The target is a HEPN domain-containing protein from unclassified Chloroflexota, possibly just one domain of it.

Target sequence: MDWKVQVKTELDLARAAREAGNEGKARVCARRAAGYVIGEYLRQRELPSVRSSAYARLQYLRSLPNISPQVRNVTDHFLVRITPDHTLPVEVDLLSEVRWLAYELLADIIE

Starting nanobody, numbered sequentially like the target: QVQLQESGGGLVQAGGSLRLSCTVSGRISDRSSLGWFRQAAGKGREFVAAMMVSSNFTYHTDSVKGRFTISKDSAKNTMYLQMNSLKPEDTAVYYCAHRDKSAGGGLGDESRNWGQGTQVTVSS

Modelled complex:
């Protein structure tokens, strides 16, 4: 319940930033949203509470044994550094990937 | 227990189209999701598309967006994957999958019920 509000808030902020041409902010908001999804996943599985930062949660998720190649790939998209032209090295939509992560980890879809 | 049966696979030339079907039998809650995955030879199973049973919300992986469309016919308990503009890299065994939200999320295949798969082969 609480995590969905947090995710939706960050996705709304990301969308607004994108509409304003600020892809850097949009990426930061998307990463935060992913952090909330992962935080809820860890809570539901009673795994150790990791740091509050989205970055730490992404790294922790990536380190878990038996993560699927798709989960690993998506977490890498959130962890990769912005290129000098403020784009990802691959063409992906981080906002869509937050929704996919909620689907994959929590069996839920964020509309 | 939910049972899933795929059909509609086959051999098709690049640029062509196929429609896959997944007939679902058994009890499906309105908190379920249905999806398509694929597995190319020598590779792991890859997510393709998903939808919720109780809504029209859908999600497609970026590599198929604009070419593939997941849909459902609720009256027939059937999910579809319309595949257009097929490419050789789409060659794989395609699986439909069901997951009930009450079963919890997961990092792999054990959280889902799977069909037997249907082969799609795209020749150049």
């Amino acid at each position: 319940m609480d995590w969905k509000v947090q995710v939706k808030t960050e996705l709304d902020l990301a969308r607004a930033a994108r509409e304003a041409g600020n892809e850097g902010k949009a990426r930061v908001c998307a990463r935060r949203a992913a952090g909330y999804v992962i935080g809820e996943y860890l809570r539901q599985r009673e795994l150790p509470s990791v740091r509050s930062s989205a970055y730490a949660r992404l790294q922790y998720l990536r380190s878990l044994p038996n993560i699927s190649p798709q989960v690993r790939n998506v977490t890498d998209h959130f962890l990769v550094r912005i290129t000098p032209d403020h784009t990802l090295p691959v063409e992906v939509d981080l906002l869509s990937e937050v929704r996919w992560l909620a689907y994959e980890l929590l069996a839920d879809i964020i509309e | 227990q939910v049972q899933l049966q795929e059909s509609g696979g086959g051999l098709v030339q690049a640029g062509g189209s196929l429609r896959l079907s997944c007939t679902v039998s058994g009890r499906i809650s309105d908190r379920s999701s249905l999806g398509w995955f694929r597995q190319a030879a020598g590779k792991g199973r890859e997510f393709v598309a998903a939808m919720m049973v109780s809504s029209n919300f859908t999600y497609h992986t970026d590599s198929v967006k604009g070419r593939f469309t997941i849909s459902k016919d609720s009256a027939k308990n059937t999910m579809y994957l319309q595949m257009n503009s097929l490419k050789p890299e789409d060659t794989a065994v395609y699986y439909c999958a069901h997951r009930d939200k009450s079963a919890g999320g997961g990092l792999g295949d054990e959280s889902r019920n799977w069909g037997q798969g249907t082969q799609v082969t795209v020749s150049s």

Every structure and outcome here is a computed prediction, untested by experiment.

## Trial 1

We begin with R99Y in the binder's CDR3, which is predicted to weaken binding sharply. The original arginine hydrogen-bonds to the backbone of target Y103 and E104 and rests against A107. With tyrosine, no reliable pose emerges. Arginine's long, flexible reach and multiple donors probably suit this helix end in a way a rigid ring cannot.

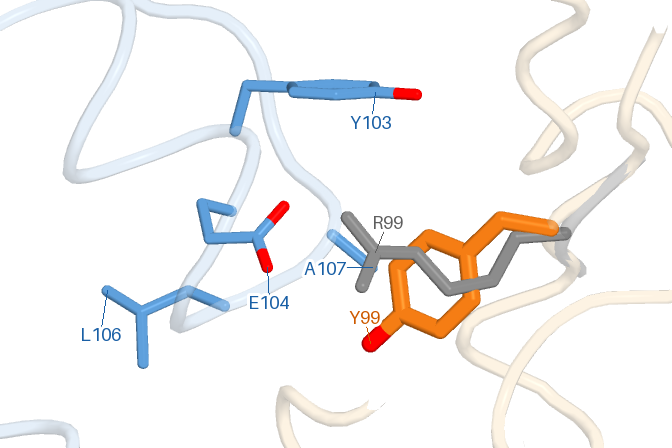
R99Y overlaid on the earlier pose near target Y103, E104 and A107, with the old side chain gray, the new orange and the target blue. These views use one predicted model apiece and draw its polar contacts as dashes; some don't hold up in repeat predictions, and the text doesn't count them.

## Trial 2

M52F, F57Y and R99K together rank far worse than the starting design. In CDR2, M52 and F57 both lie against target I109, and F57 also meets E111. Lysine keeps the charge at binder position 99 but offers fewer hydrogen-bonding options. The variant's placement is uncertain, and we cannot single out a cause.

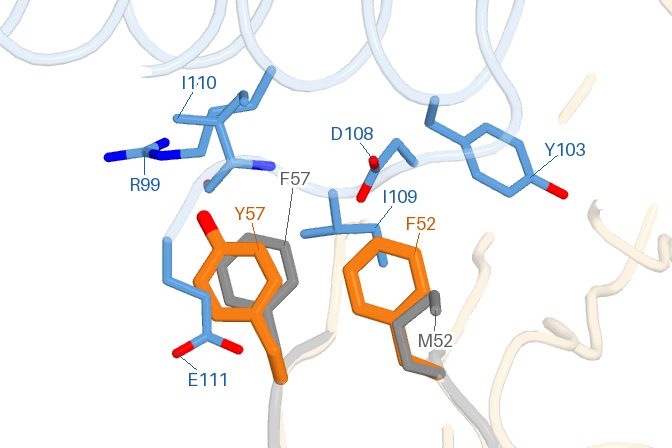
F57Y and M52F overlaid on the earlier pose near target D108, I109 and E111.

## Trial 3

With M51L, M52Y and R112N, predicted binding is much weaker. Binder M51 only grazes target I109, whereas M52 packs against it. In CDR3, R112 hydrogen-bonds to target Y103 and forms a salt bridge with E104, which short, neutral asparagine cannot do. That loss may matter, though there is no trustworthy pose to inspect.

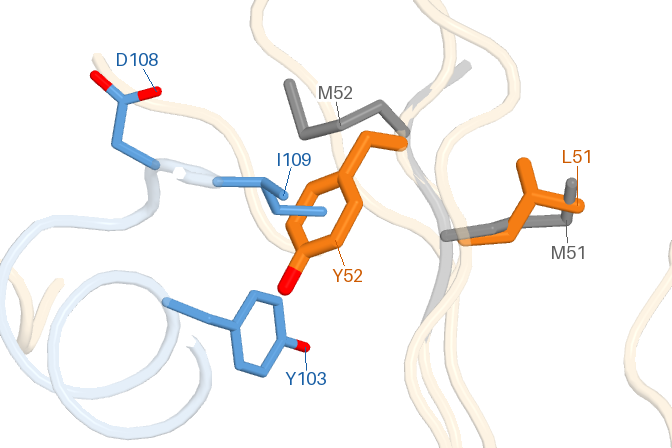
M52Y and M51L overlaid on the earlier pose near target Y103, D108 and I109.

## Trial 4

Next come D30S, M52R and G108E, and the design ranks worse. Position 30 in CDR1 makes no lasting contact either way. R52 still meets target I109 and pairs with D108, but brings positive charge near K4. Binder E108 trades glycine's faint contact with target E104 for a backbone hydrogen bond to N66 and packing against S68 and P69. Binder E110 also pairs with target R45. Charge repulsion or a displaced CDR3 may outweigh these gains.

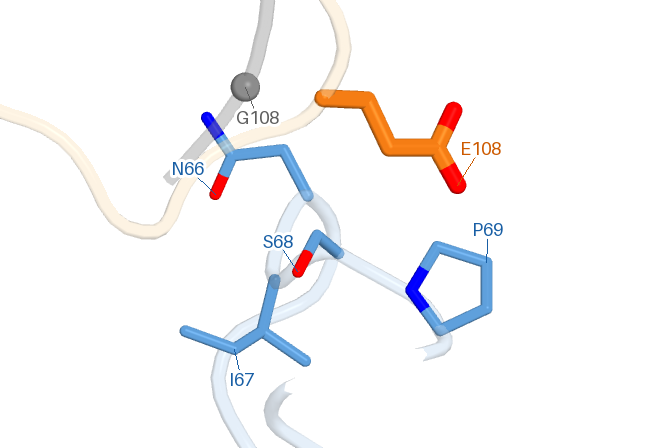
G108E beside target N66, S68 and P69.

## Trial 5

S33K, Y59Q and G105R are expected to reduce affinity greatly. Binder S33 only brushes target Y103, but Y59 in CDR2 lies against S96 and W100, and the backbone of G105 hydrogen-bonds to target R45. No dependable pose results. Losing the ring beside W100 could hurt, as could putting an arginine near the target's own.

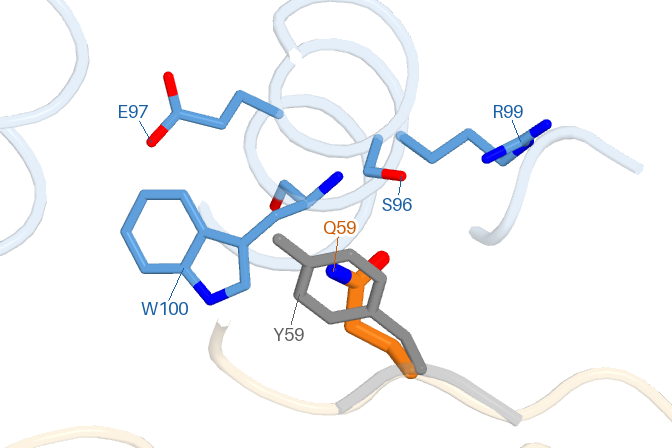
Y59Q overlaid on the earlier pose near target S96, R99 and W100.

## Trial 6

G106W alone ranks far worse. This CDR3 glycine lightly touches target R45, E104 and L105, and the tryptophan variant has no convincing placement. Perhaps the large, rigid ring is hard to accommodate there.

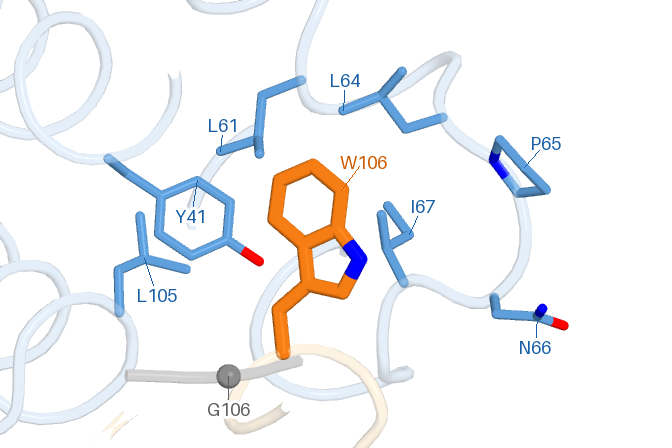
G106W near target Y41, L64 and L105.

## Trial 7

Combining F57Y, R99Y and G105P makes predicted binding far weaker, with no settled pose. R99Y, already damaging alone, again removes the arginine that bonds to the target backbone. Proline may also distort the loop near target R45, while the effect of an added hydroxyl near I109 is unknown.

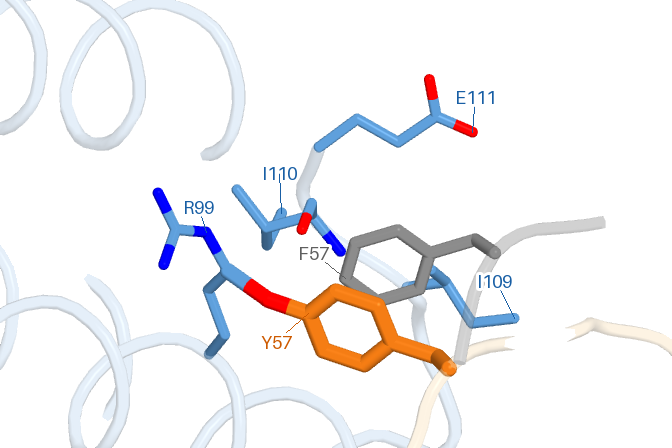
F57Y near target R99, I109 and E111.

## Trial 8

S32G, G106V and L107G rank worse than the start. Binder S32 has no steady partner, and G106 and L107 merely skim the target around E104. The variant cannot be placed with confidence. Such light contacts explain little, so altered loop shape is one possibility.

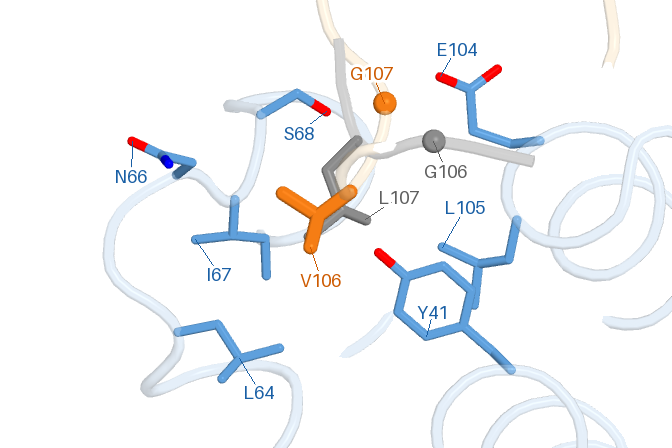
G106V and L107G near target Y41, N66 and E104.

## Trial 9

S33T, K101H and R112G are predicted to weaken binding severely. The change beside target Y103 at binder position 33 is modest, but the others remove CDR3 charges: K101 pairs with target D108, and R112 with E104. Losing those salt bridges plausibly explains why no clear pose is found.

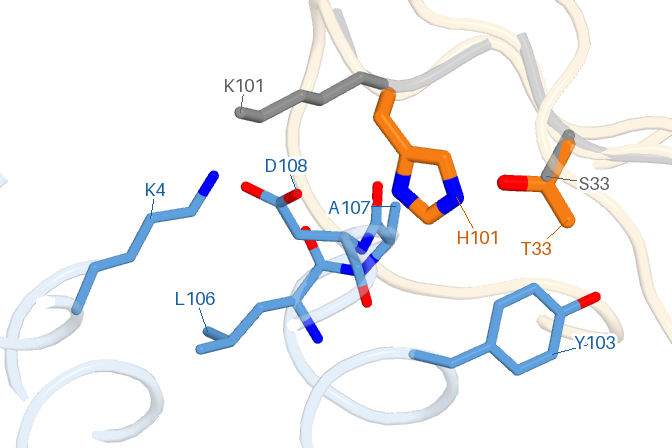
K101H and S33T overlaid on the earlier pose near target Y103, A107 and D108.

## Trial 10

F57A is expected to enhance affinity, and it becomes the running best. Alanine retains the contacts with target I109 and E111, while nearby binder Y59 gains a hydrogen bond to S96 and packs against I109. The smaller side chain seems to let CDR2 settle more closely.

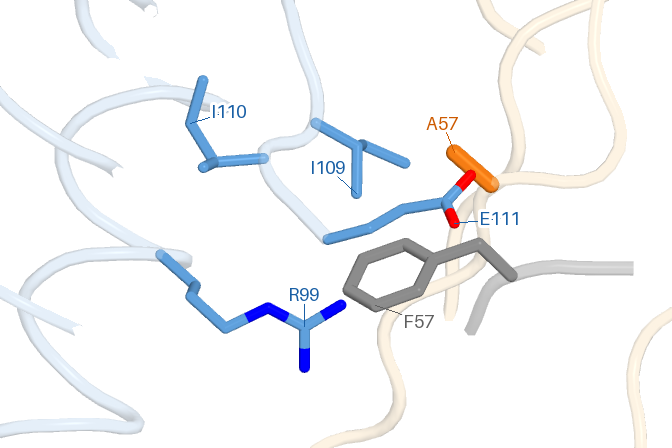
F57A beside target R99, I109 and E111.

## Trial 11

Adding Y59N, R99G and R112L gives a design that ranks far worse than the running best. The binder adopts a different pose. N59 still meets target W100, but now hydrogen-bonds to Q70 and N73 instead of S96. G99 scarcely reaches Y103, and L112 has no stable contact. Both arginines had been gripping target Y103 and E104, so their removal may free the binder to shift.

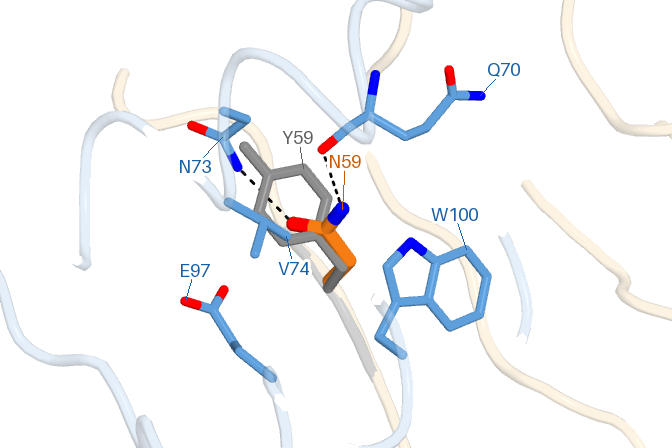
Y59N near target Q70, N73 and W100, with the old binder overlaid on the new pose.

## Trial 12

With Y59F, G106R and G108P, predicted binding is stronger, and all of them carry forward. F59 gives up tyrosine's hydrogen bonds to target S96 but stays against R99, W100 and I109, suggesting that the ring matters more than the hydroxyl. Binder R106 just grazes target Y41 and R45, and P108 replaces a backbone hydrogen bond to E104 with packing. Binder G105 gains a backbone bond to target Q44, while binder R99 loses its salt bridge to E104. Proline may steady the loop, but no mutation is tested separately.

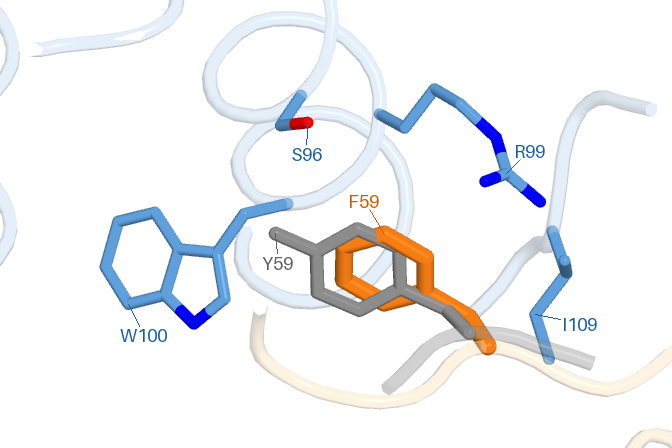
Y59F among target S96, R99, W100 and I109.

## Trial 13

A57S, R99P and G104Y rank far worse than the running best, and the pose is unresolved. Serine adds polarity near target I109, and tyrosine adds bulk where glycine just reached Q44. The likeliest problem is proline, which cannot supply binder R99's hydrogen bonds to the target backbone.

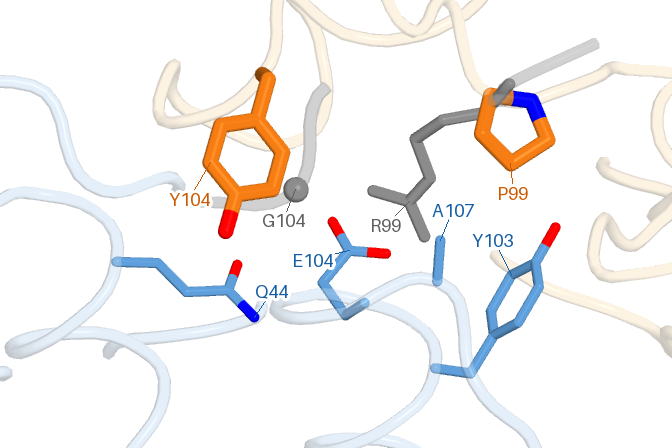
R99P and G104Y near target Q44, Y103 and E104.

## Trial 14

A50Y, R106H and P108R are expected to reduce affinity substantially. In CDR2, Y50 meets target Y103 as alanine did. Binder H106 settles against target Q44, but R108 loses proline's contact with E104, and F59 leaves I109. The larger residue at position 50 may prop the interface open.

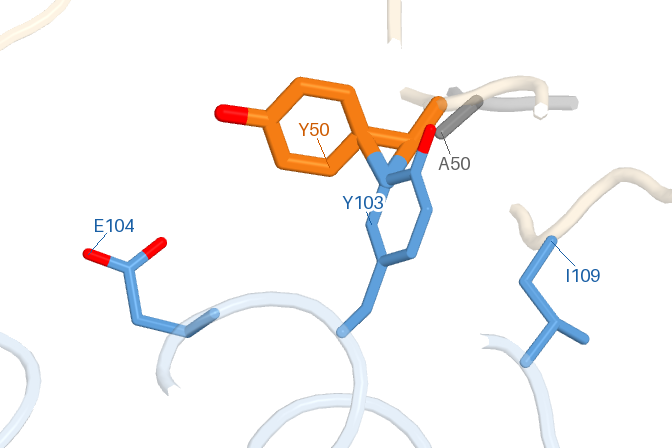
A50Y beside target Y103, E104 and I109.

## Trial 15

Predicted binding is weaker with M52K, A57S and P108A. K52 keeps contact with target I109 and pairs with D108, yet approaches K4, just as arginine did. S57 hydrogen-bonds to target E111 in place of alanine's packing. Binder A108 moves to target A107, and G105 loses its bond to Q44. New polar contacts apparently do not compensate for what is given up.

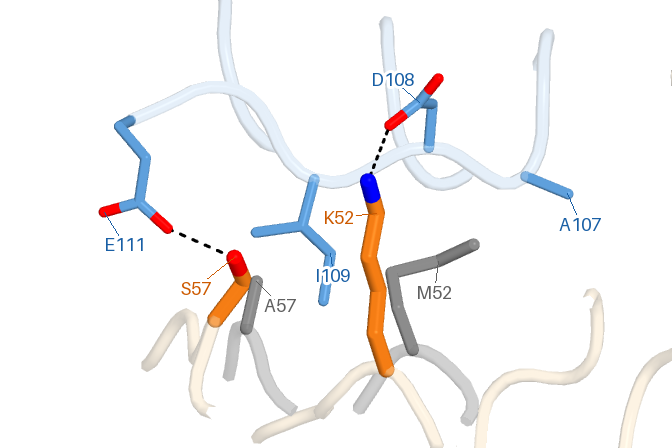
M52K and A57S near target D108, I109 and E111.

## Trial 16

A57F and F59Y restore the original CDR2 rings, joined by G105Y, and the result ranks far worse. F57 shifts from target I109 and E111 to R99 and Y103. Y59 keeps W100 and bonds to E97, but also leaves I109. Binder Y105 leans on target Q44, without glycine's backbone bonds to Q44 and R45. The added bulk seems to displace both loops.

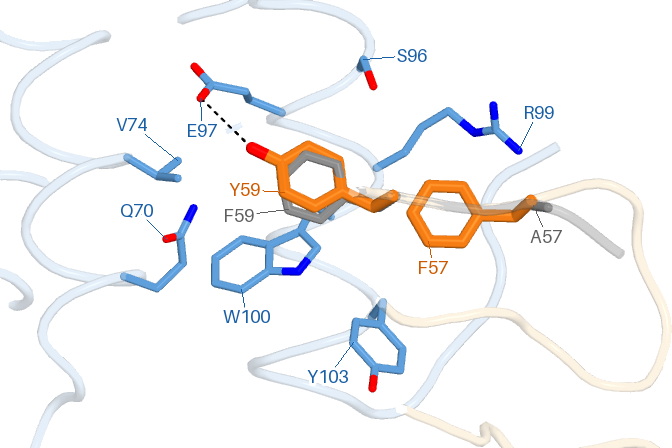
F59Y and A57F near target E97, R99, W100 and Y103, with the old binder overlaid on the new pose.

## Trial 17

The same reversals, A57F and F59Y, now come with I28T and are predicted to weaken binding markedly. Position 28 in CDR1 has no steady contact before or after. F57 spreads across target R99, I109, I110 and E111, while Y59 regains a bond to S96 but loses I109. Binder M52 and D62 lose contacts with target D108 and S96, respectively. This points toward CDR2, where the larger residues may spoil their neighbors' fit.

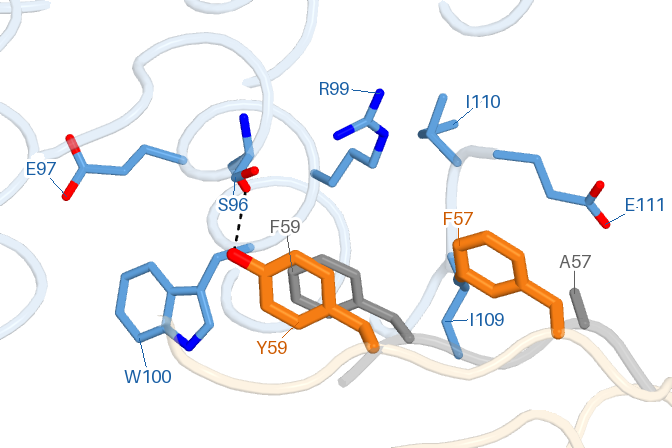
F59Y and A57F near target S96, W100, I109 and E111.

## Trial 18

A57F, K101G and R106G rank far worse, leaving no credible pose. Bulk returns beside target I109, binder K101's salt bridge to D108 is removed, and R106's light contact with target Y41 and R45 is disturbed. The first two changes seem the likelier causes.

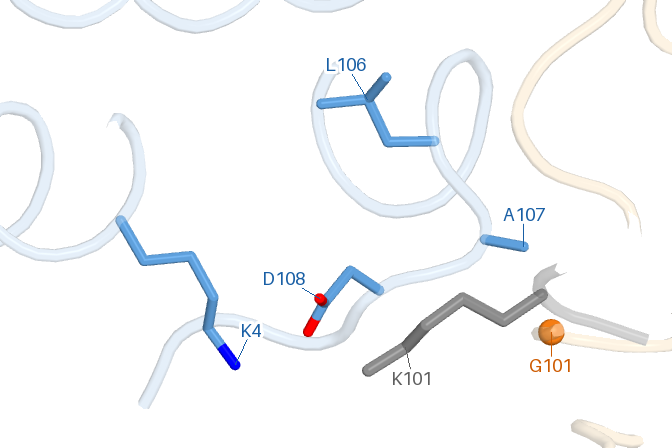
K101G near target K4, A107 and D108.

## Trial 19

G35A, M51L and P108A are expected to enhance affinity over the running best, and they are kept. Binder positions 35 and 51 still only graze target Y103 and I109, respectively, while A108 gives up proline's contact with E104. The gains are indirect: binder R106 now packs against target Q44 and bonds to its backbone, and K101 moves away from K4 toward A107. Binder R45 loses its backbone bond to target Q70. CDR3 may sit more comfortably, though we cannot say which mutation is responsible.

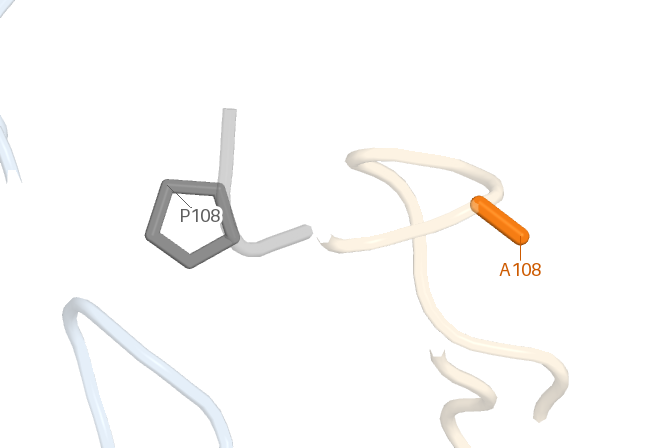
P108A, with the old binder overlaid on the new pose and no target residue near enough to draw.

## What this target wants

The overall best design comes from trial 19, carrying G35A, M51L, F57A, Y59F, G106R and G108A. It ranks far better than the start, with a confidently predicted interface.

Its sequence: QVQLQESGGGLVQAGGSLRLSCTVSGRISDRSSLAWFRQAAGKGREFVAALMVSSNATFHTDSVKGRFTISKDSAKNTMYLQMNSLKPEDTAVYYCAHRDKSAGGRLADESRNWGQGTQVTVSS

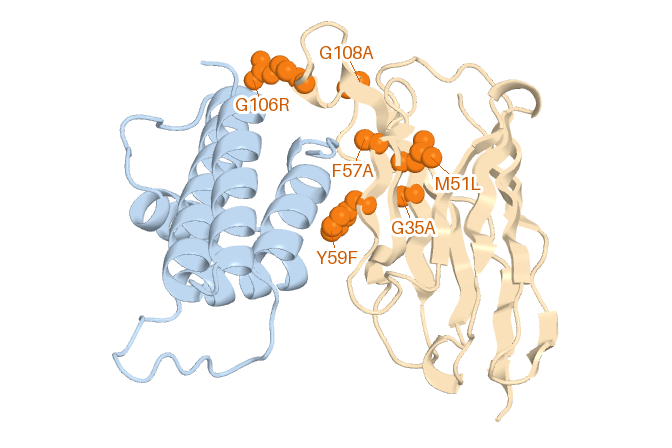
The final complex, with the target pale blue, the binder pale orange and side chains that differ from the start as orange spheres.

The predictions favor a compact, nonpolar face over target W100, Y103 and I109: aromatic rings at binder positions 47 and 59, small residues at 50 and 57, and flexible, neutral methionine at 52. Of these, only alanine at 57 is shown to help on its own.

In CDR3, they favor long, positive side chains. Binder R99 holds the backbone of target Y103 and E104, R112 engages the same residues, K101 pairs with D108, and R106 reaches Q44 and E46. Binder G105 contributes a backbone bond to Q44.

They argue against replacing binder R99 with tyrosine or putting tryptophan at 106. More tentatively, since the mutations came in groups, they discourage any other replacement of R99, removing the charges at 101 and 112, adding bulk at 50 or 105, and placing a positive charge at 52, close to target K4.